Biochemist: The target is small nuclear ribonucleoprotein F: MSGRSLPLNPKPFLNGLTGKPVMVKLKWGMEYKGYLVSVDGYMNMQLANTEEYIDGALSGHLGEVLIRCNNVLYIRGVEEEEEDGEMRE

The starting minibinder is: STSNYYDYAKELGKLLSKEKFERLIEEAGKFASKYIDDVETFKEVLRKEGPATADTALFFMAPQNGKSLDESFEIIQKFVQIILEVAKSQ

Predicted complex (target, then binder):
């Protein structure tokens, strides 16, 4: 036992984000915020209900968008609900 | 339902003190320099967005440096191990 407990998971990368709201940052600077519908075997991504943001400002509604993996800088999840801030102790 | 490396890296990131996070940035930068050209962008993503998002950045950047998809999966798994080792260091 090497002390490592992380199991090697053969499932596709990003399974935890599929079907959830995400933000995809493109290496060109814009951000696409939408629901991650699918990821193909080349890591291209299909988003639904997609909004484009430039410099943090909404610049357009794109609806359904296919993002080629070579344009992606990173992806992150977007929390749909904030922590309960009114009850912070 | 947290069986993928994104969710695991996110949970590990919560265990990092500020001091450990700064060490992670240094160690991860040295690691990444073996596989990507734009290490500074990777470190900025790590600093601003945390280890889970940085893991996805590394995955997408490695193929742009000629790594295969299989190599990219191996690279991001190694990065998660570095996060774990830094998180466990005392």
């Amino acid at each position: 036992m090497s002390g490592r407990s992380l199991p090697l998971n053969p499932k596709p990368f990003l399974n935890g984000l599929t079907g959830k709201p995400v933000m995809v940052k493109l290496k060109w600077g814009m951000e696409y915020k939408g629901y991650l519908v699918s990821v193909d075997g080349y890591m291209n991504m299909q988003l639904a209900n997609t909004e484009e943001y430039i410099d943090g400002a909404l610049s357009g509604h794109l609806g359904e968008v296919l993002i080629r993996c070579n344009n992606v800088l990173y992806i992150r999840g977007v929390e749909e609900e904030e922590e309960d801030g009114e009850m912070r102790e | 339902s947290t069986s993928n490396y994104y969710d695991y890296a996110k949970e590990l990131g919560k265990l990092l003190s500020k001091e450990k996070f700064e060490r992670l940035i240094e160690e991860a930068g040295k690691f990444a320099s073996k596989y990507i050209d734009d290490v500074e962008t990777f470190k900025e993503v790590l600093r601003k967005e945390g280890p889970a998002t940085a893991d996805t950045a590394l995955f997408f950047m490695a193929p742009q440096n000629g790594k295969s998809l299989d190599e990219s999966f191996e690279i991001i798994q190694k990065f998660v191990q570095i996060i774990l080792e830094v998180a466990k260091s005392q």

Structural biologist: All structures and outcomes here are computed, so the verdicts reflect predicted interfaces rather than measured affinities.

Biochemist: The first round changes the binder's valine 45 to isoleucine and threonine 53 to tryptophan. What happens?

Structural biologist: The design is predicted to bind far worse. Val45 and Thr53 originally rest against target Tyr74, with Thr53 also meeting target Arg76, but the variant cannot be placed reliably. Larger side chains may crowd this target strand, though either replacement could be responsible.

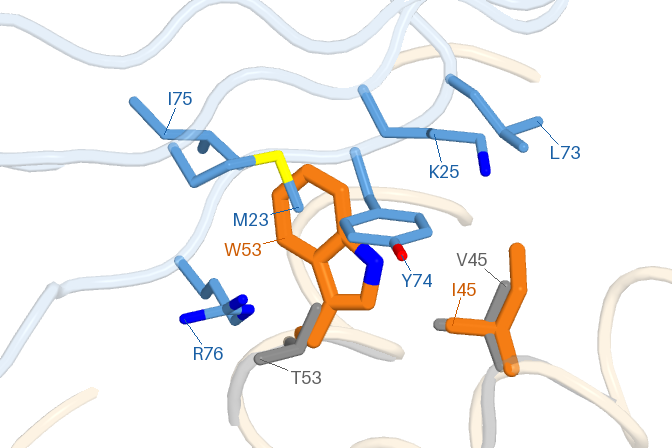
Isoleucine 45 and tryptophan 53 are overlaid on the earlier pose near target Tyr74 and Arg76, with old side chains gray, new ones orange and target residues blue. Here and below, any dashes link polar atoms that lie close in one sampled model; only those that persist from model to model count as bonds in the text.

Biochemist: What about tyrosine 8 to methionine with leucine 69 to valine?

Structural biologist: Predicted binding is about the same, so the start remains the template, our best design so far. Neither side chain at binder position 8 engages the target steadily. Leu69 grazes target Gly41 and Met43, while valine settles against Met43 without evident benefit.

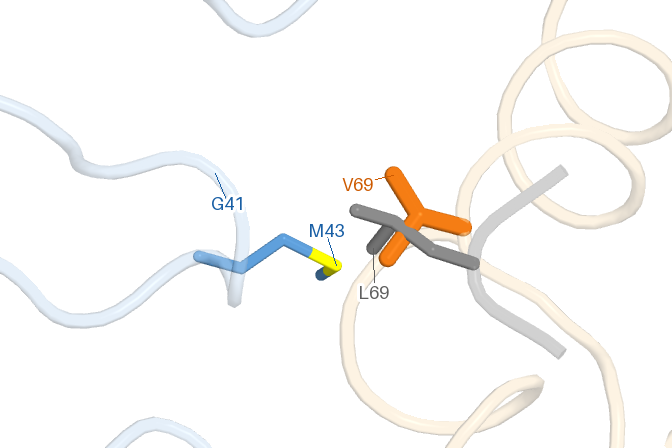
Leucine 69 to valine is shown beside target Gly41 and Met43.

Biochemist: And glutamate 49 to lysine with valine 80 to leucine?

Structural biologist: The modelled interaction holds level. Glu49 hydrogen-bonds to target Tyr74 and forms a salt bridge with target Arg76. Lysine keeps only the packing against Tyr74 and puts like charges together, while binder position 80 makes no lasting contact. The contacts don't explain this tolerance.

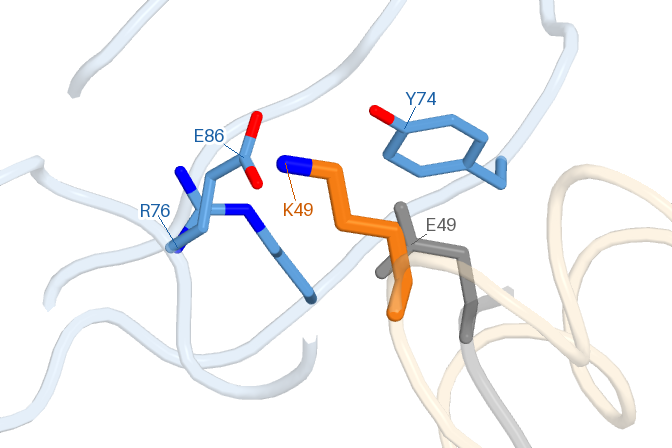
Glutamate 49 to lysine is shown with target Tyr74, Arg76 and Glu86.

Biochemist: How does phenylalanine 60 to histidine fare?

Structural biologist: It brings a predicted loss. Phe60 lies against target Met43, Met45, Cys69 and Val72, whereas histidine reaches Val72 and Ile75. A smaller, more polar ring probably suits this hydrophobic patch less well.

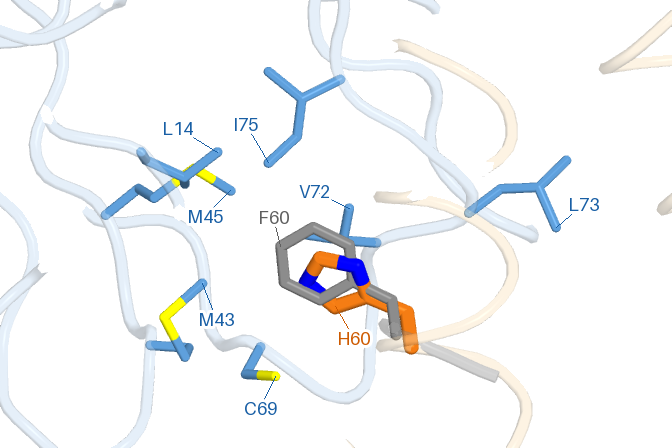
Phenylalanine 60 to histidine appears among target Met43, Met45, Cys69, Val72 and Ile75.

Biochemist: Next come aspartate 55 to valine and phenylalanine 59 to tryptophan.

Structural biologist: The modelled interface improves, and both enter the template. Tryptophan keeps Phe59's contacts with target Phe13 and Met43 and adds Pro10 and Leu14. Asp55 only brushes target Phe13, and valine has no steady partner. Elsewhere, binder Gln64 gains a hydrogen bond to target Lys27, and binder Thr56 leaves Phe13. Either the broader ring or removing a charge near a hydrophobic surface could help.

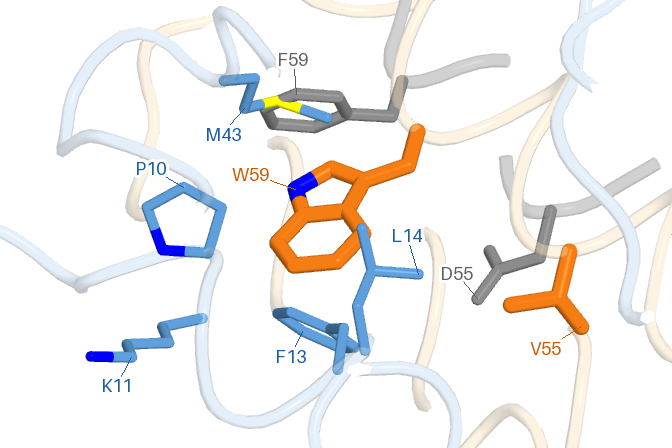
Aspartate 55 to valine and phenylalanine 59 to tryptophan appear with target Pro10, Phe13, Leu14 and Met43.

Biochemist: What follows from valine 45 to histidine and phenylalanine 73 to valine?

Structural biologist: A large predicted loss. In the template, Val45 meets target Tyr74, and Phe73 meets target Leu8 and Phe13. The variant has no dependable pose, perhaps because two hydrophobic contacts are disturbed at once.

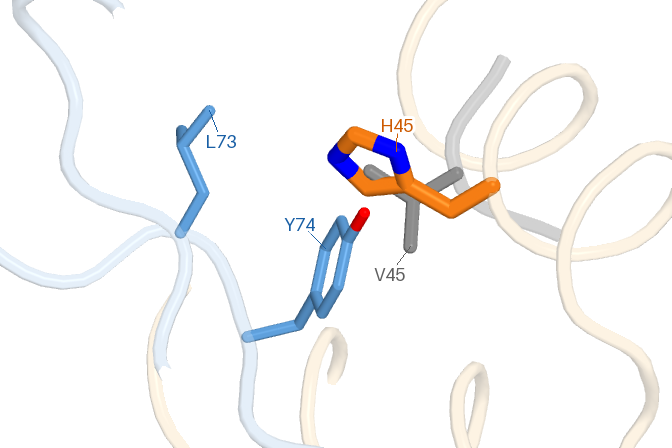
Valine 45 to histidine is shown beside target Leu73 and Tyr74.

Biochemist: Take tyrosine 6 to methionine and phenylalanine 60 to methionine.

Structural biologist: The modelled interaction gets much weaker. Binder Met6 still touches target Leu17, but loses tyrosine's contact with target Arg76 and its hydrogen bond to the Gly77 backbone. Binder Tyr5 also leaves target Phe13. Met60 retains phenylalanine's partners, which casts suspicion on position 6, though losing either ring could matter.

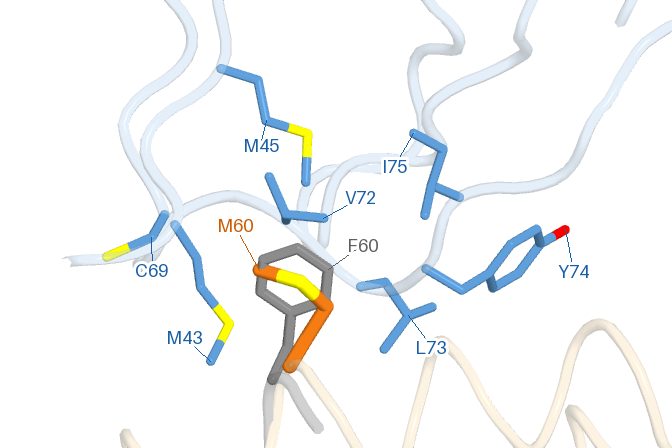
Phenylalanine 60 to methionine appears among target Met43, Met45, Cys69 and Val72.

Biochemist: And glutamate 49 to leucine with phenylalanine 73 to methionine?

Structural biologist: That pair is far inferior by the score. Leucine cannot make glutamate's polar links to target Tyr74 and Arg76, and methionine removes the ring lying against target Leu8 and Phe13. The variant's placement is too uncertain to describe new contacts.

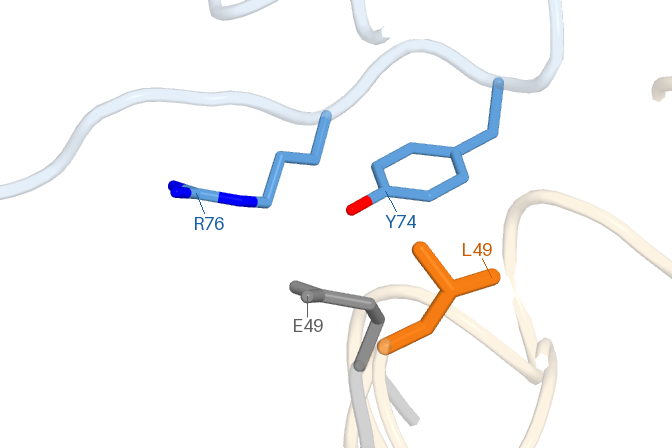
Glutamate 49 to leucine is overlaid on the earlier pose beside target Tyr74 and Arg76.

Biochemist: What about asparagine 4 to glutamate with glutamate 49 to glutamine?

Structural biologist: It is predicted to bind worse. Asn4, in a binder loop, skims target Pro12, Phe13, Asn15 and Gly16, while glutamate there holds no contact. Gln49 hydrogen-bonds to target Tyr74 and Arg76 but gives up the salt bridge. This round cannot separate the two effects.

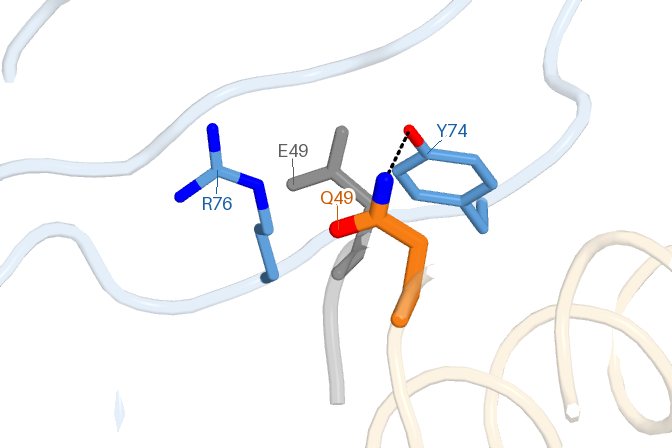
Glutamate 49 to glutamine is shown with target Tyr74 and Arg76.

Biochemist: Suppose it is asparagine 4 to isoleucine and glutamate 49 to tryptophan.

Structural biologist: The modelled interface deteriorates. Ile4 finds no stable partner, and Trp49 lies against target Tyr74 and Arg76, hydrogen-bonding to the former but lacking the salt bridge. Other contacts rearrange, with binder Gln64 trading target Lys27 for the Val72 backbone, so the cause is unclear.

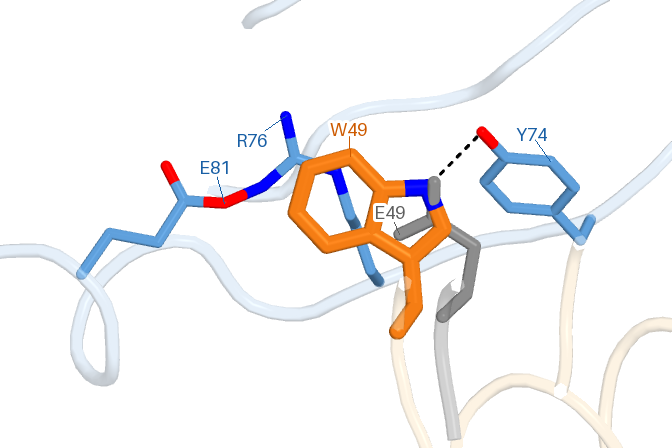
Glutamate 49 to tryptophan appears with target Tyr74, Arg76 and Glu81.

Biochemist: And glutamate 49 to glutamine alone?

Structural biologist: Predicted binding is essentially unchanged, and the template keeps glutamate. Glutamine preserves the packing and hydrogen bond with target Tyr74, so the salt bridge seems dispensable. That implicates binder Glu4 in the earlier paired loss.

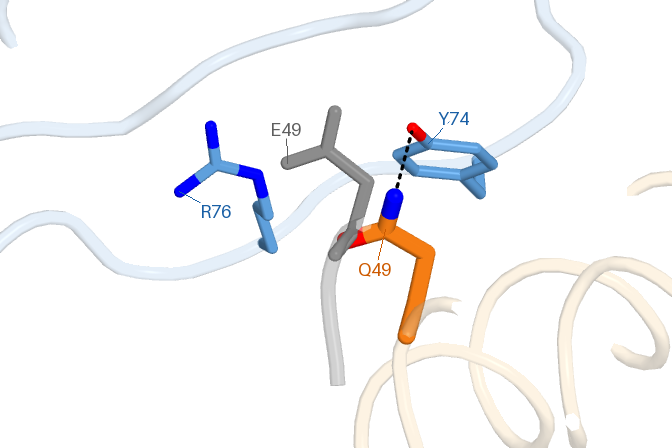
The lone replacement of glutamate 49 to glutamine is drawn beside target Tyr74 and Arg76.

Biochemist: How about proline 63 to tyrosine and lysine 88 to glutamate?

Structural biologist: This is a predicted gain, and both carry forward. Pro63 has no steady contact, but tyrosine reaches target Met43 and Cys69. Binder Gln64 adds a hydrogen bond to the target's Val72 backbone, and binder Leu69 meets Met43, although Trp59 leaves target Pro10. Covering more of the hydrophobic patch is a plausible reason, since Glu88 makes no lasting contact, but neither replacement is tested alone.

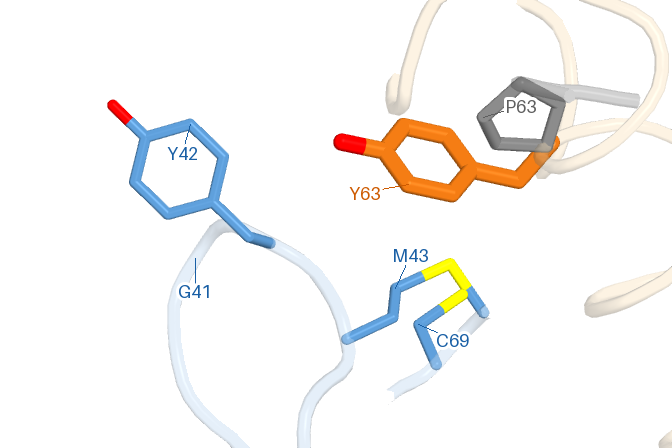
Proline 63 to tyrosine is shown near target Tyr42, Met43 and Cys69.

Biochemist: What does threonine 53 to tyrosine do?

Structural biologist: The modelled interface deteriorates sharply. Threonine touches target Tyr74 and Arg76, while tyrosine keeps only Arg76. The binder shifts, and its Tyr6 loses contact with that arginine. Together with the earlier tryptophan, this suggests little room for a large ring.

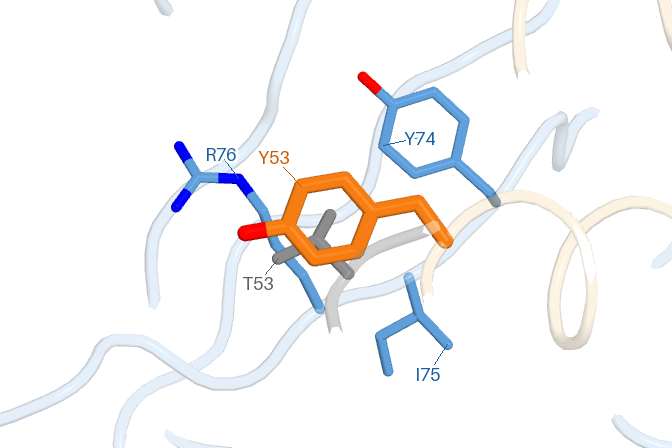
Threonine 53 to tyrosine appears beside target Tyr74, Ile75 and Arg76.

Biochemist: And tryptophan 59 to phenylalanine?

Structural biologist: It is predicted to bind better and becomes the template. Phenylalanine keeps target Phe13 and Met43 but releases Leu14. The pose moves: binder Asn4 meets Phe13, and binder Gln64 rests against target Lys27 and hydrogen-bonds to the Asn70 backbone, while binder Tyr63 and Leu69 leave Met43. The smaller ring may allow better seating. The earlier gain could therefore reflect Val55, or tryptophan's value may depend on its neighbours.

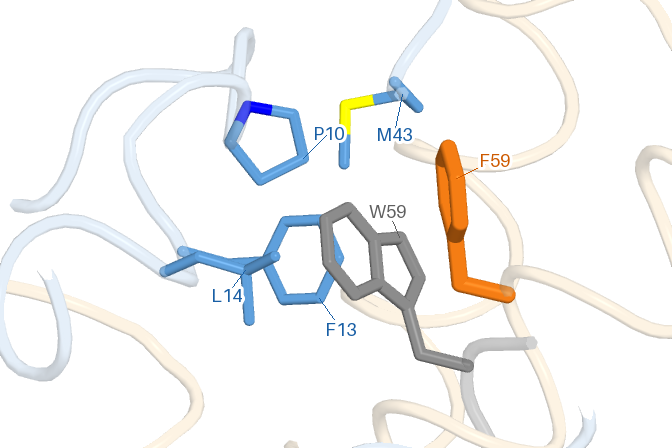
Tryptophan 59 to phenylalanine is shown with target Pro10, Phe13, Leu14 and Met43.

Biochemist: What about asparagine 4 to methionine with phenylalanine 59 to tryptophan?

Structural biologist: The modelled interaction gets weaker. Tryptophan regains target Leu14, but the binder shifts, Met4 lacks asparagine's contact with target Phe13, and Gln64 loses its newly gained contacts. This largely reverses the previous round, so methionine's own effect is uncertain.

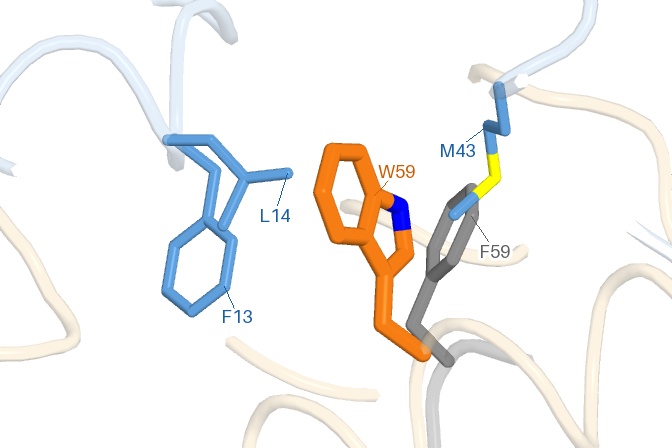
Phenylalanine 59 to tryptophan appears with target Phe13, Leu14 and Met43.

Biochemist: And asparagine 4 to isoleucine by itself?

Structural biologist: The predicted loss is large. Isoleucine gives up the contact with target Phe13, the pose changes, and binder Gln64 loses its bond to the target's Asn70 backbone. A branched, nonpolar residue may fit this loop poorly, though the contacts hardly explain so big an effect.

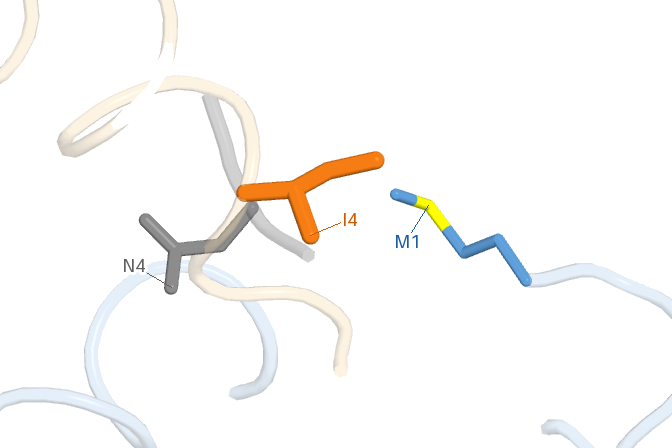
Asparagine 4 to isoleucine is shown near target Met1, with the old binder overlaid on the new pose.

Biochemist: What happens with threonine 56 to valine and phenylalanine 73 to valine?

Structural biologist: The design is predicted to bind much worse. Val56 lacks threonine's hydroxyl and loses the hydrogen bond to the target's Ile75 backbone, now touching Phe13 and Tyr74. Val73 keeps target Pro10 but loses Lys11 and Phe13. The binder moves, and its Asn4 and Tyr6 lose packing too. Either replacement could drive this.

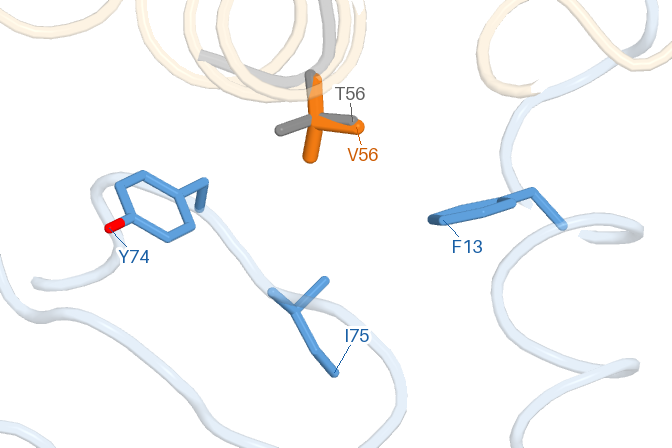
Threonine 56 to valine appears near target Phe13, Tyr74 and Ile75, with the old binder overlaid on the new pose.

Biochemist: Which design comes out best overall?

Structural biologist: The one carrying aspartate 55 to valine, proline 63 to tyrosine and lysine 88 to glutamate. It is far superior to the start by the score, with a confidently predicted interface: STSNYYDYAKELGKLLSKEKFERLIEEAGKFASKYIDDVETFKEVLRKEGPATAVTALFFMAYQNGKSLDESFEIIQKFVQIILEVAESQ

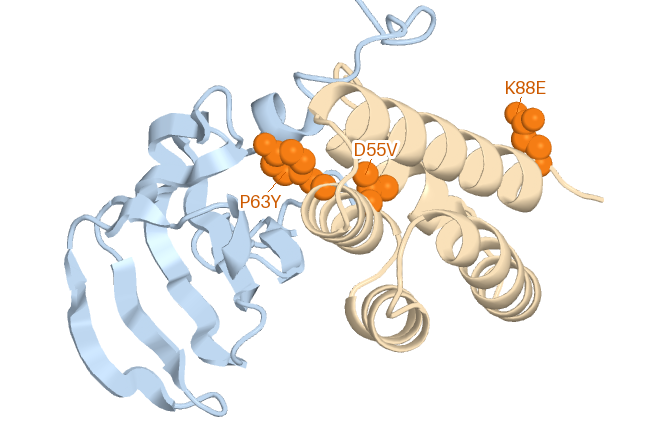
The whole complex shows the target in pale blue and the binder in pale orange, with side chains that differ from the start as orange spheres.

Biochemist: So what does this target want from a binder?

Structural biologist: The predictions favor hydrophobic cover for target Phe13, supplied by binder Phe59, Phe73 and Ile76, and aromatic rings at binder positions 60 and 63 over the patch around target Cys69. In this setting, they prefer phenylalanine to tryptophan at 59 and asparagine at 4.

Along the target strand from Leu73 to Gly77, they favor compact binder residues, namely Thr41, Val45, Thr53 and Thr56, although only position 53 is tested alone. Binder Tyr6, Thr56 and Gln64 supply hydrogen bonds to the target's backbone, while position 49 accepts long polar side chains against target Tyr74 without needing a salt bridge. The clearest things to avoid are a bulky ring at 53, histidine at 60 and isoleucine at 4. Paired replacements also caution against disturbing binder Tyr6, Val45, Thr56 or Phe73.